The target is a DUF3558 domain-containing protein from Streptomyces.

Target sequence: MLVADGSQAKPLRALTALCAVLAFGVGCGDGQGDFSFDASSVKATLPDSAVVPGWDETVAPVAYPLEKAKELAVARCDGDGSCENVRYVGMSGVRRHDKPWVSFYVMTYDDPTAADAAYGTVWKAWQAQVPGRPALSLGEIGDRNDAVMGESVSMVKGAKSVLIQARVGSAIMLTTGESGADVRMDPALLKKLATVFAERAGQVQDSEQPSSAPAS

Starting minibinder sequence: MISEHDRNFILNSLKMAVKVLKKRGEEYTVEGVSDALDELGFPEKTKKEILDYLKEDPEETFEIVEKML

Predicted structure:
Amino acid sequence: MLVADGSQAKPLRALTALCAVLAFGVGCGDGQGDFSFDASSVKATLPDSAVVPGWDETVAPVAYPLEKAKELAVARCDGDGSCENVRYVGMSGVRRHDKPWVSFYVMTYDDPTAADAAYGTVWKAWQAQVPGRPALSLGEIGDRNDAVMGESVSMVKGAKSVLIQARVGSAIMLTTGESGADVRMDPALLKKLATVFAERAGQVQDSEQPSSAPAS
Amino acid sequence: MISEHDRNFILNSLKMAVKVLKKRGEEYTVEGVSDALDELGFPEKTKKEILDYLKEDPEETFEIVEKML
């Protein structure tokens, strides 16, 4: 229905009397499929230090339209179609000196069908930066998820990376953990944070206030 | 004296900023990095930590970061 052509536009806008009968019903029915991300809702989706009391923010929640995200080299779309149909890219991050530093990324689409269609291409592009073993099974996070742990191509010897991708509705989220050799990687922590991220994405798309609980 | 873990965070953050400068064809300067970090959403506390590291030896640090690109 939500991606259905023409008929959802309903040429009944001129009809005032019967519109009272169903106009609110259109809003009720369309409310489930009418959500559209903007910069504010992208920022609201992104976790900040509230989810990890006492941690510092590495990047405060920011949101960019795709063209700006490309200018800032925060959209990873060079030559592989991984940014096709992306509307916004959002980013945030948190850290504590004795824990992995954690980055959150969100890419938004017009609707859940577009996000789902892009999911595999996005995962392929991102996991290339963690040429690692093994895949991690994290259970139920979002509508769909994948994860790996390994070494980052851009990391110093002995450094570890965890990468978790999830989709909730029209959003694809990535949670990355990075650890130098002198700090133990903590996949369970990353799973918790990715779970919070996915819950927030669902809440924002349902027009609810995003939750900050729980995390260490 | 900073840990290897914190140094790795700083260098990766500098990599993000230098990528912006490189994409824009701009010279690698402390001021340019500071402006890029602002656009990338780095809050002042974290930005200060990164810039303090860079200012200690900008030429050497840029040389290291460029090899990371």

All structures and binding outcomes described here are computational predictions, not measurements.

## Variant 1: E39W

E39W, when placed in the starting design, is predicted to shift binding sharply for the worse. In binder helix 2, E39 forms a salt bridge with target K68, rests against L72 and hydrogen-bonds through its backbone to Y64. Tryptophan preserves the L72 and Y64 contacts but loses the salt bridge, and binder K23 parts from target E71. The bulky indole may fit poorly where a flexible side chain sat. The starting design remains the current lead.

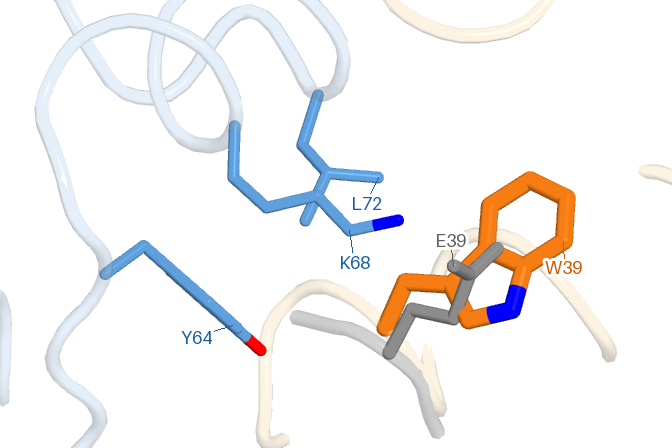
E39W beside target Y64, K68 and L72, with the old side chain gray, the new one orange and target residues blue. In every panel, a dashed line is a polar contact in that particular model; some don't hold up in repeat predictions, and the text doesn't count them.

## Variant 2: F42L

The predicted outcome of F42L is a loss of binding. F42, in the loop between binder helices 2 and 3, lies against target T58 and V59, whereas leucine reaches only V59. Nearby, binder G41 and T46 lose their hydrogen bonds to the backbone of target A60 and E57, respectively. The aromatic ring probably helps hold the loop against this target strand, and it is retained.

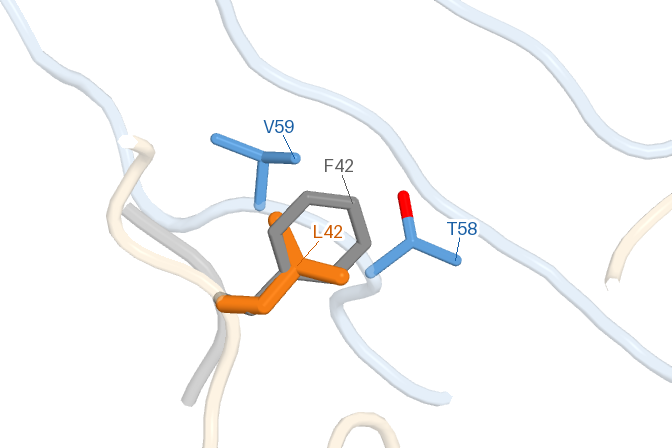
F42L with target T58 and V59.

## Variant 3: E4D, F9K and K15F

When E4D, F9K and K15F are introduced into binder helix 1, the modelled complex is much weaker. F9 sits against target T58, R95 and W101, while lysine keeps only W101. D4 loses the backbone hydrogen bond to target D182, and neither residue at position 15 makes a lasting contact. A positive charge near R95 is a plausible cause, although no mutation is tested alone. None is kept.

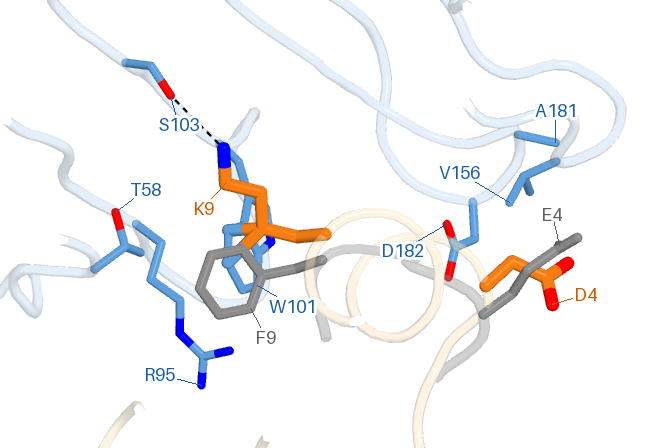
F9K and E4D with target T58, R95, W101, V156 and D182.

## Variant 4: G41N

G41N, when placed in the current lead, favorably shifts predicted binding. The glycine in the binder loop offers only a backbone hydrogen bond to target A60. Asparagine keeps it, adds hydrogen bonds to the backbone of A60 and P61, and nestles against V62, while neighboring binder L40 meets target M91. A short amide seems well suited to the exposed backbone here. This variant becomes the current lead.

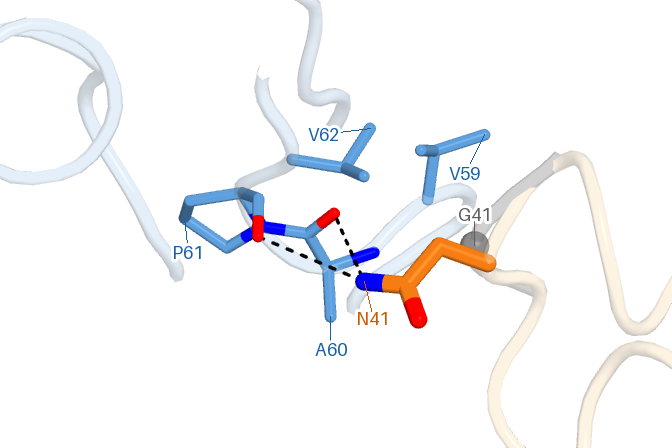
G41N with target V59, A60, P61 and V62.

## Variant 5: H5S, P43T and T46S

The predicted outcome of H5S, P43T and T46S together is a gain in binding. In binder helix 1, S5 gives up histidine's contacts with target K99, P100, S179 and V183 but adds a hydrogen bond to D182. In the loop, T43 hydrogen-bonds to the backbone of target E57 and T58, using a hydroxyl and a backbone NH that proline lacks. In helix 3, S46 touches T58 in place of threonine's bond to E57.

Closer pairing of the loop with the target strand could explain the gain, though the contributions cannot be separated. All three mutations join G41N in the current lead.

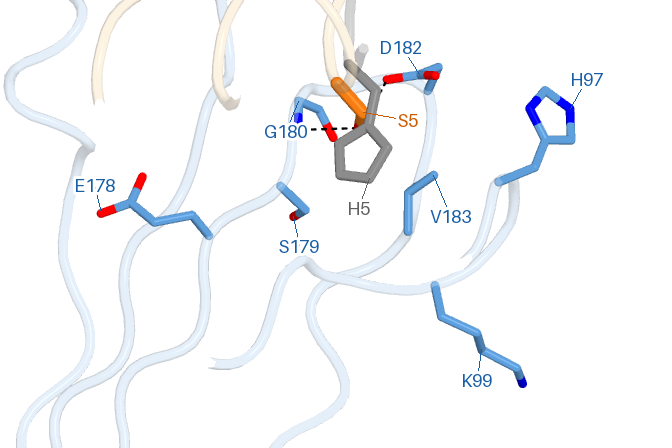
H5S with target H97, K99, S179, G180, D182 and V183.

## Variant 6: E4F, F9M and E39K

When E4F, F9M and E39K are introduced, the complex is predicted to be about as tight as before. F4 spreads over target V156, K157, G180 and A181, losing both a hydrogen bond to D182 and the like-charge pairing with it. M9 retains only target W101, and K39 forfeits the K68 salt bridge.

Gains may be masking losses. Even so, the result suggests that lysine's charge at position 9 and tryptophan's bulk at position 39 mattered more in the earlier variants than the missing contacts did. The current lead stands.

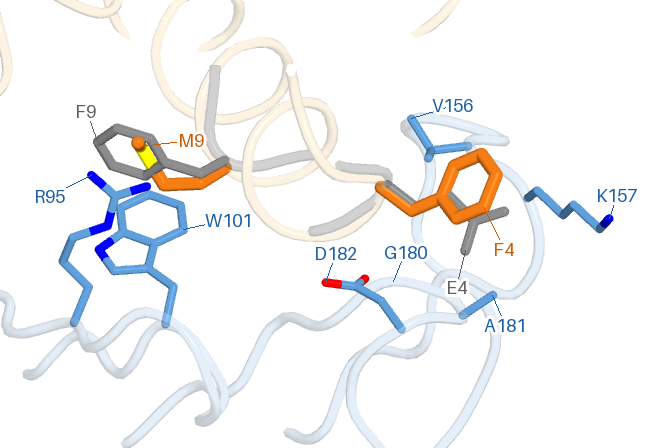
E4F and F9M with target R95, W101, V156, K157, G180 and D182.

## Variant 7: L11Y

L11Y, when placed in the current lead, leaves predicted binding where it was. L11, in binder helix 1, only grazes target S154 and V156. Tyrosine settles against V156, but binder E4 loses its contact there, so one contact may simply replace another. The mutation is not adopted.

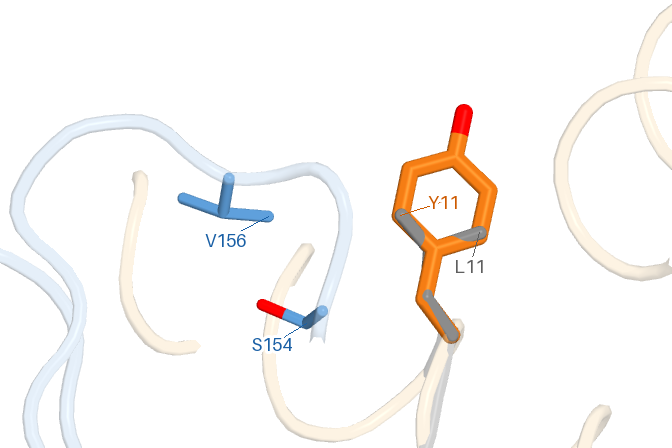
L11Y with target S154 and V156.

## Variant 8: E4Q, K15L and K19Q

The predicted outcome of E4Q, K15L and K19Q is no real change in binding. Along binder helix 1, Q4 keeps target V156 but loses G180 and D182, L15 draws back from V153, and Q19 scarcely reaches A73. Removing like charges near target D182 and R76 may offset these losses, or all three sites may be peripheral. The current lead is unchanged.

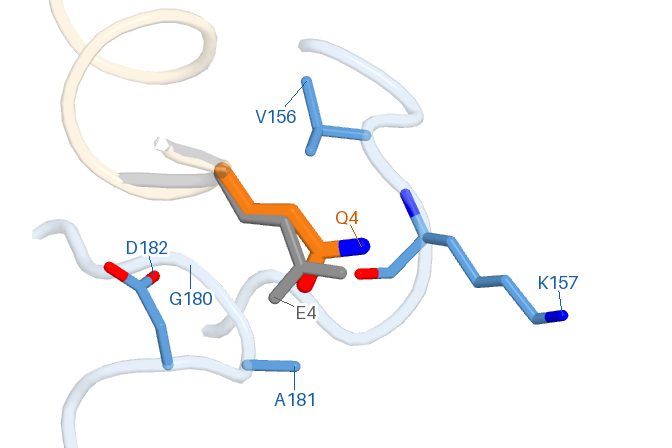
E4Q with target V156, G180 and D182.

## Variant 9: E49Q

When E49Q is introduced, the modelled complex is no different in strength. E49, in binder helix 3, forms a salt bridge with target R95 that neutral glutamine cannot maintain. Binder D6 still pairs with R95, and S5 gains a backbone hydrogen bond to it, which may make E49 dispensable. The current lead keeps the glutamate.

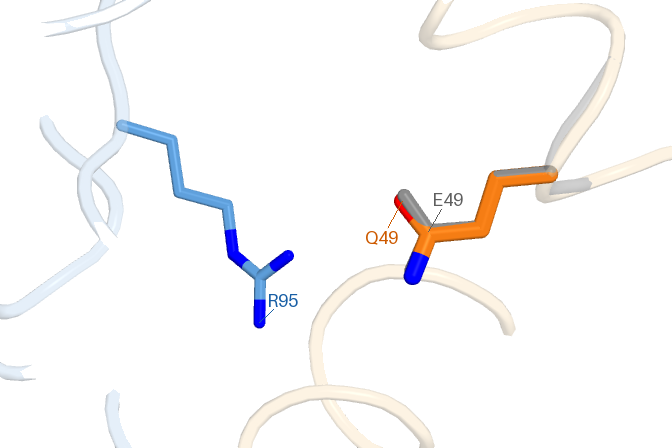
E49Q with target R95.

## Variant 10: R24L

R24L, when placed in the current lead, has little effect on predicted binding. R24, in binder helix 1, forms a salt bridge with target E71 but also lies near the positive K68. Leucine makes no persistent contact, so attraction and repulsion disappear together and perhaps cancel. It is not carried forward.

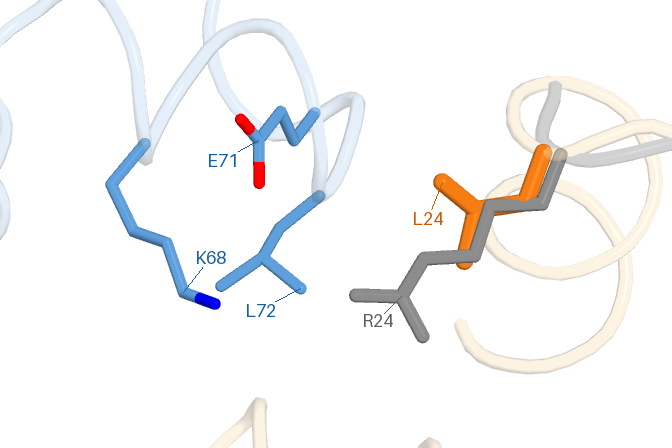
R24L with target K68, E71 and L72.

## Variant 11: R7V

The computed outcome of R7V is essentially unchanged binding. Arginine and valine both lean on target V156 from binder helix 1, and binder S3 picks up a hydrogen bond to target D182. The V156 contact appears to need only nonpolar carbon, which either side chain supplies. R7 stays in the current lead.

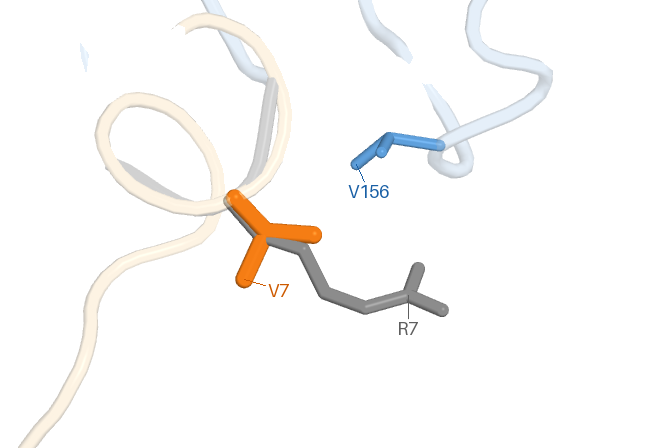
R7V with target V156.

## Variant 12: K15S

When K15S is introduced, the predicted complex is neither tighter nor weaker. Serine loses lysine's contact with target V153, and binder K19 and K23, farther along helix 1, lift off target A73. These contacts probably contribute little, in keeping with variant 8. The mutation is set aside.

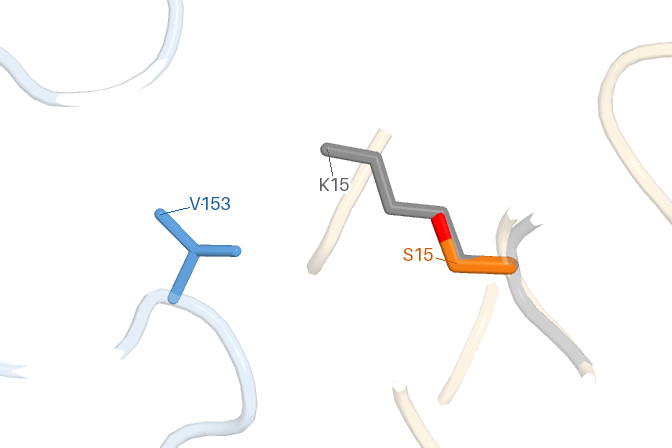
K15S with target V153.

## Variant 13: E4P, N12P and S46N

E4P, N12P and S46N, when placed in the current lead, unfavorably shift predicted binding. P4 loses target V156 and G180 and only brushes D182. P12 still touches target W101 but lacks asparagine's hydrogen bonds to S152 and E178. Binder S5 and N8 also lose hydrogen bonds, although N46 gains them with target R95 and the E57 backbone.

Proline cannot donate a helical hydrogen bond, so distortion of helix 1, particularly at the mid-helix position 12, is a likely but unisolated cause. The current lead is retained.

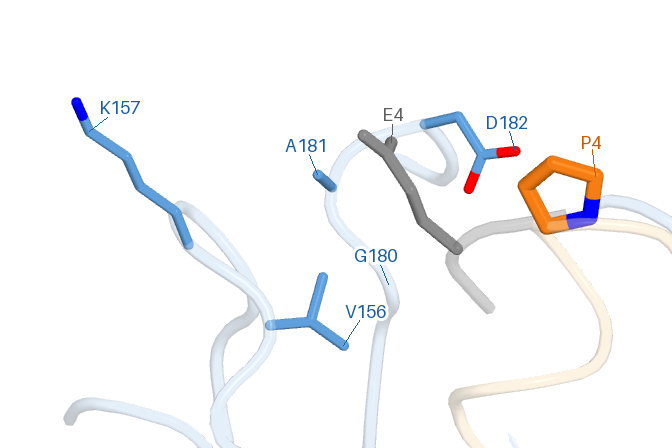
E4P with target V156, G180 and D182.

## Variant 14: N8L

The predicted outcome of N8L is no appreciable change in binding. From binder helix 1, N8 hydrogen-bonds to target S152, S154 and E178. Leucine instead fits against V156, A159, E178 and S179, while binder N12 loses its bond to S152. Nonpolar contact seems to compensate for the polar network at this mixed site. The current lead keeps N8.

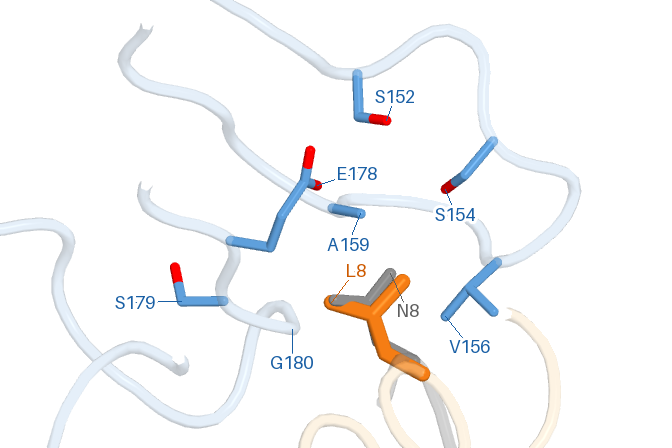
N8L with target S152, S154, V156, A159, E178 and S179.

## Variant 15: K67F

When K67F is introduced, the complex is expected to be no different in strength. Both lysine and phenylalanine, in binder helix 4, only skim target M155. A ring could suit methionine, but this position appears too remote to benefit. The mutation is not kept.

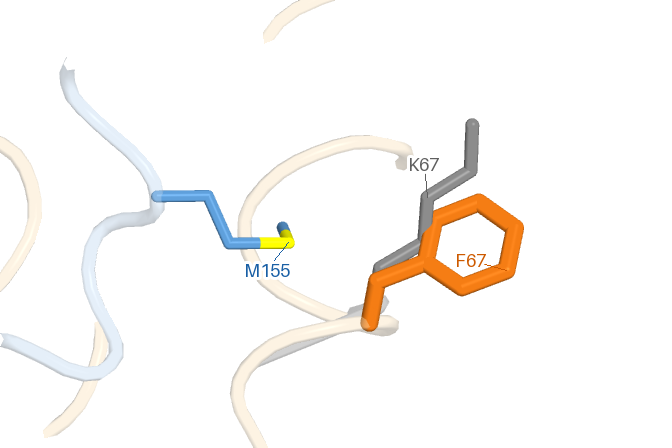
K67F with target M155.

## Variant 16: E4D, S5H and S46A

E4D, S5H and S46A, when placed in the current lead, leave predicted binding much as it was. D4 keeps target V156 but no longer hydrogen-bonds to D182. H5 trades serine's side-chain bond to D182 for contacts with target H97, K99, P100, S179 and V183, and A46 touches T58 as serine did. Tolerance at positions 5 and 46 hints, without proof, that P43T drove the gain in variant 5. The current lead is unchanged.

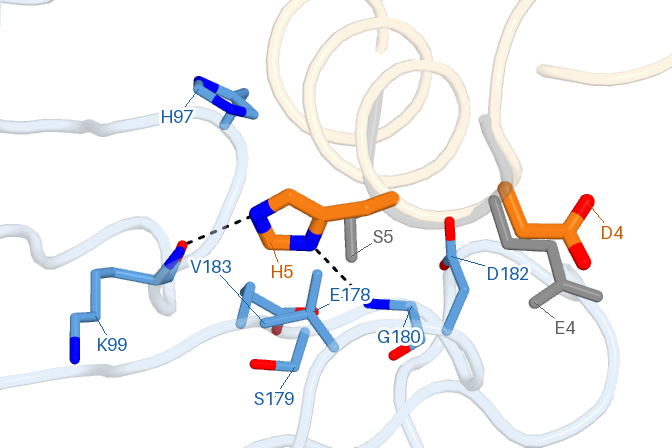
S5H and E4D with target H97, K99, S179, G180, D182 and V183.

## The final design

The best design is variant 5, which carries H5S, G41N, P43T and T46S. It is predicted to bind far better than the starting design, and its interface is modelled with confidence.

Final sequence: MISESDRNFILNSLKMAVKVLKKRGEEYTVEGVSDALDELNFTEKSKKEILDYLKEDPEETFEIVEKML

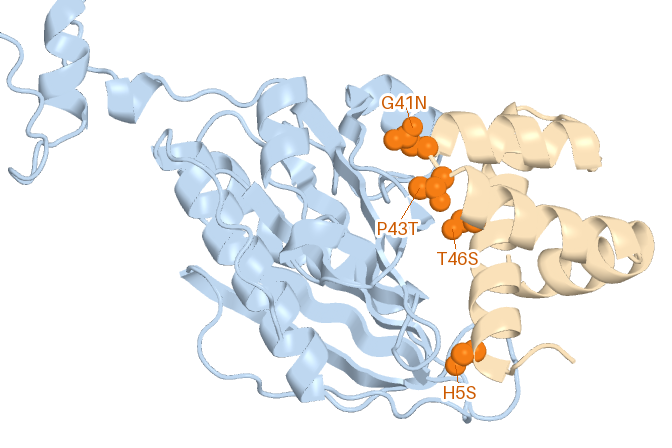
The whole final complex, with the target pale blue, the binder pale orange and side chains that differ from the start as orange spheres.

## What the target asks of a binder

The predictions favor a binder loop that hydrogen-bonds to the target backbone from E57 to A60. Asparagine at binder position 41 is the only mutation to improve predicted binding alone. It is best accompanied by phenylalanine at 42, against target V59, and probably by threonine at 43, against E57 and T58.

In binder helix 1, the predictions favor a hydrophobic residue at position 9 against target W101 and retention of N12 beside S152 and E178. Position 8 accepts asparagine or leucine. In helix 2, position 39 appears to suit a long, flexible side chain beside target L72. Binder positions 7, 11, 15, 24, 49 and 67 each tolerate the single substitution tested, even where a salt bridge is lost.

The predictions disfavor tryptophan at binder position 39 and leucine at 42. Less certainly, since these changes occur only in combination, they disfavor a positive charge at position 9 and proline within helix 1.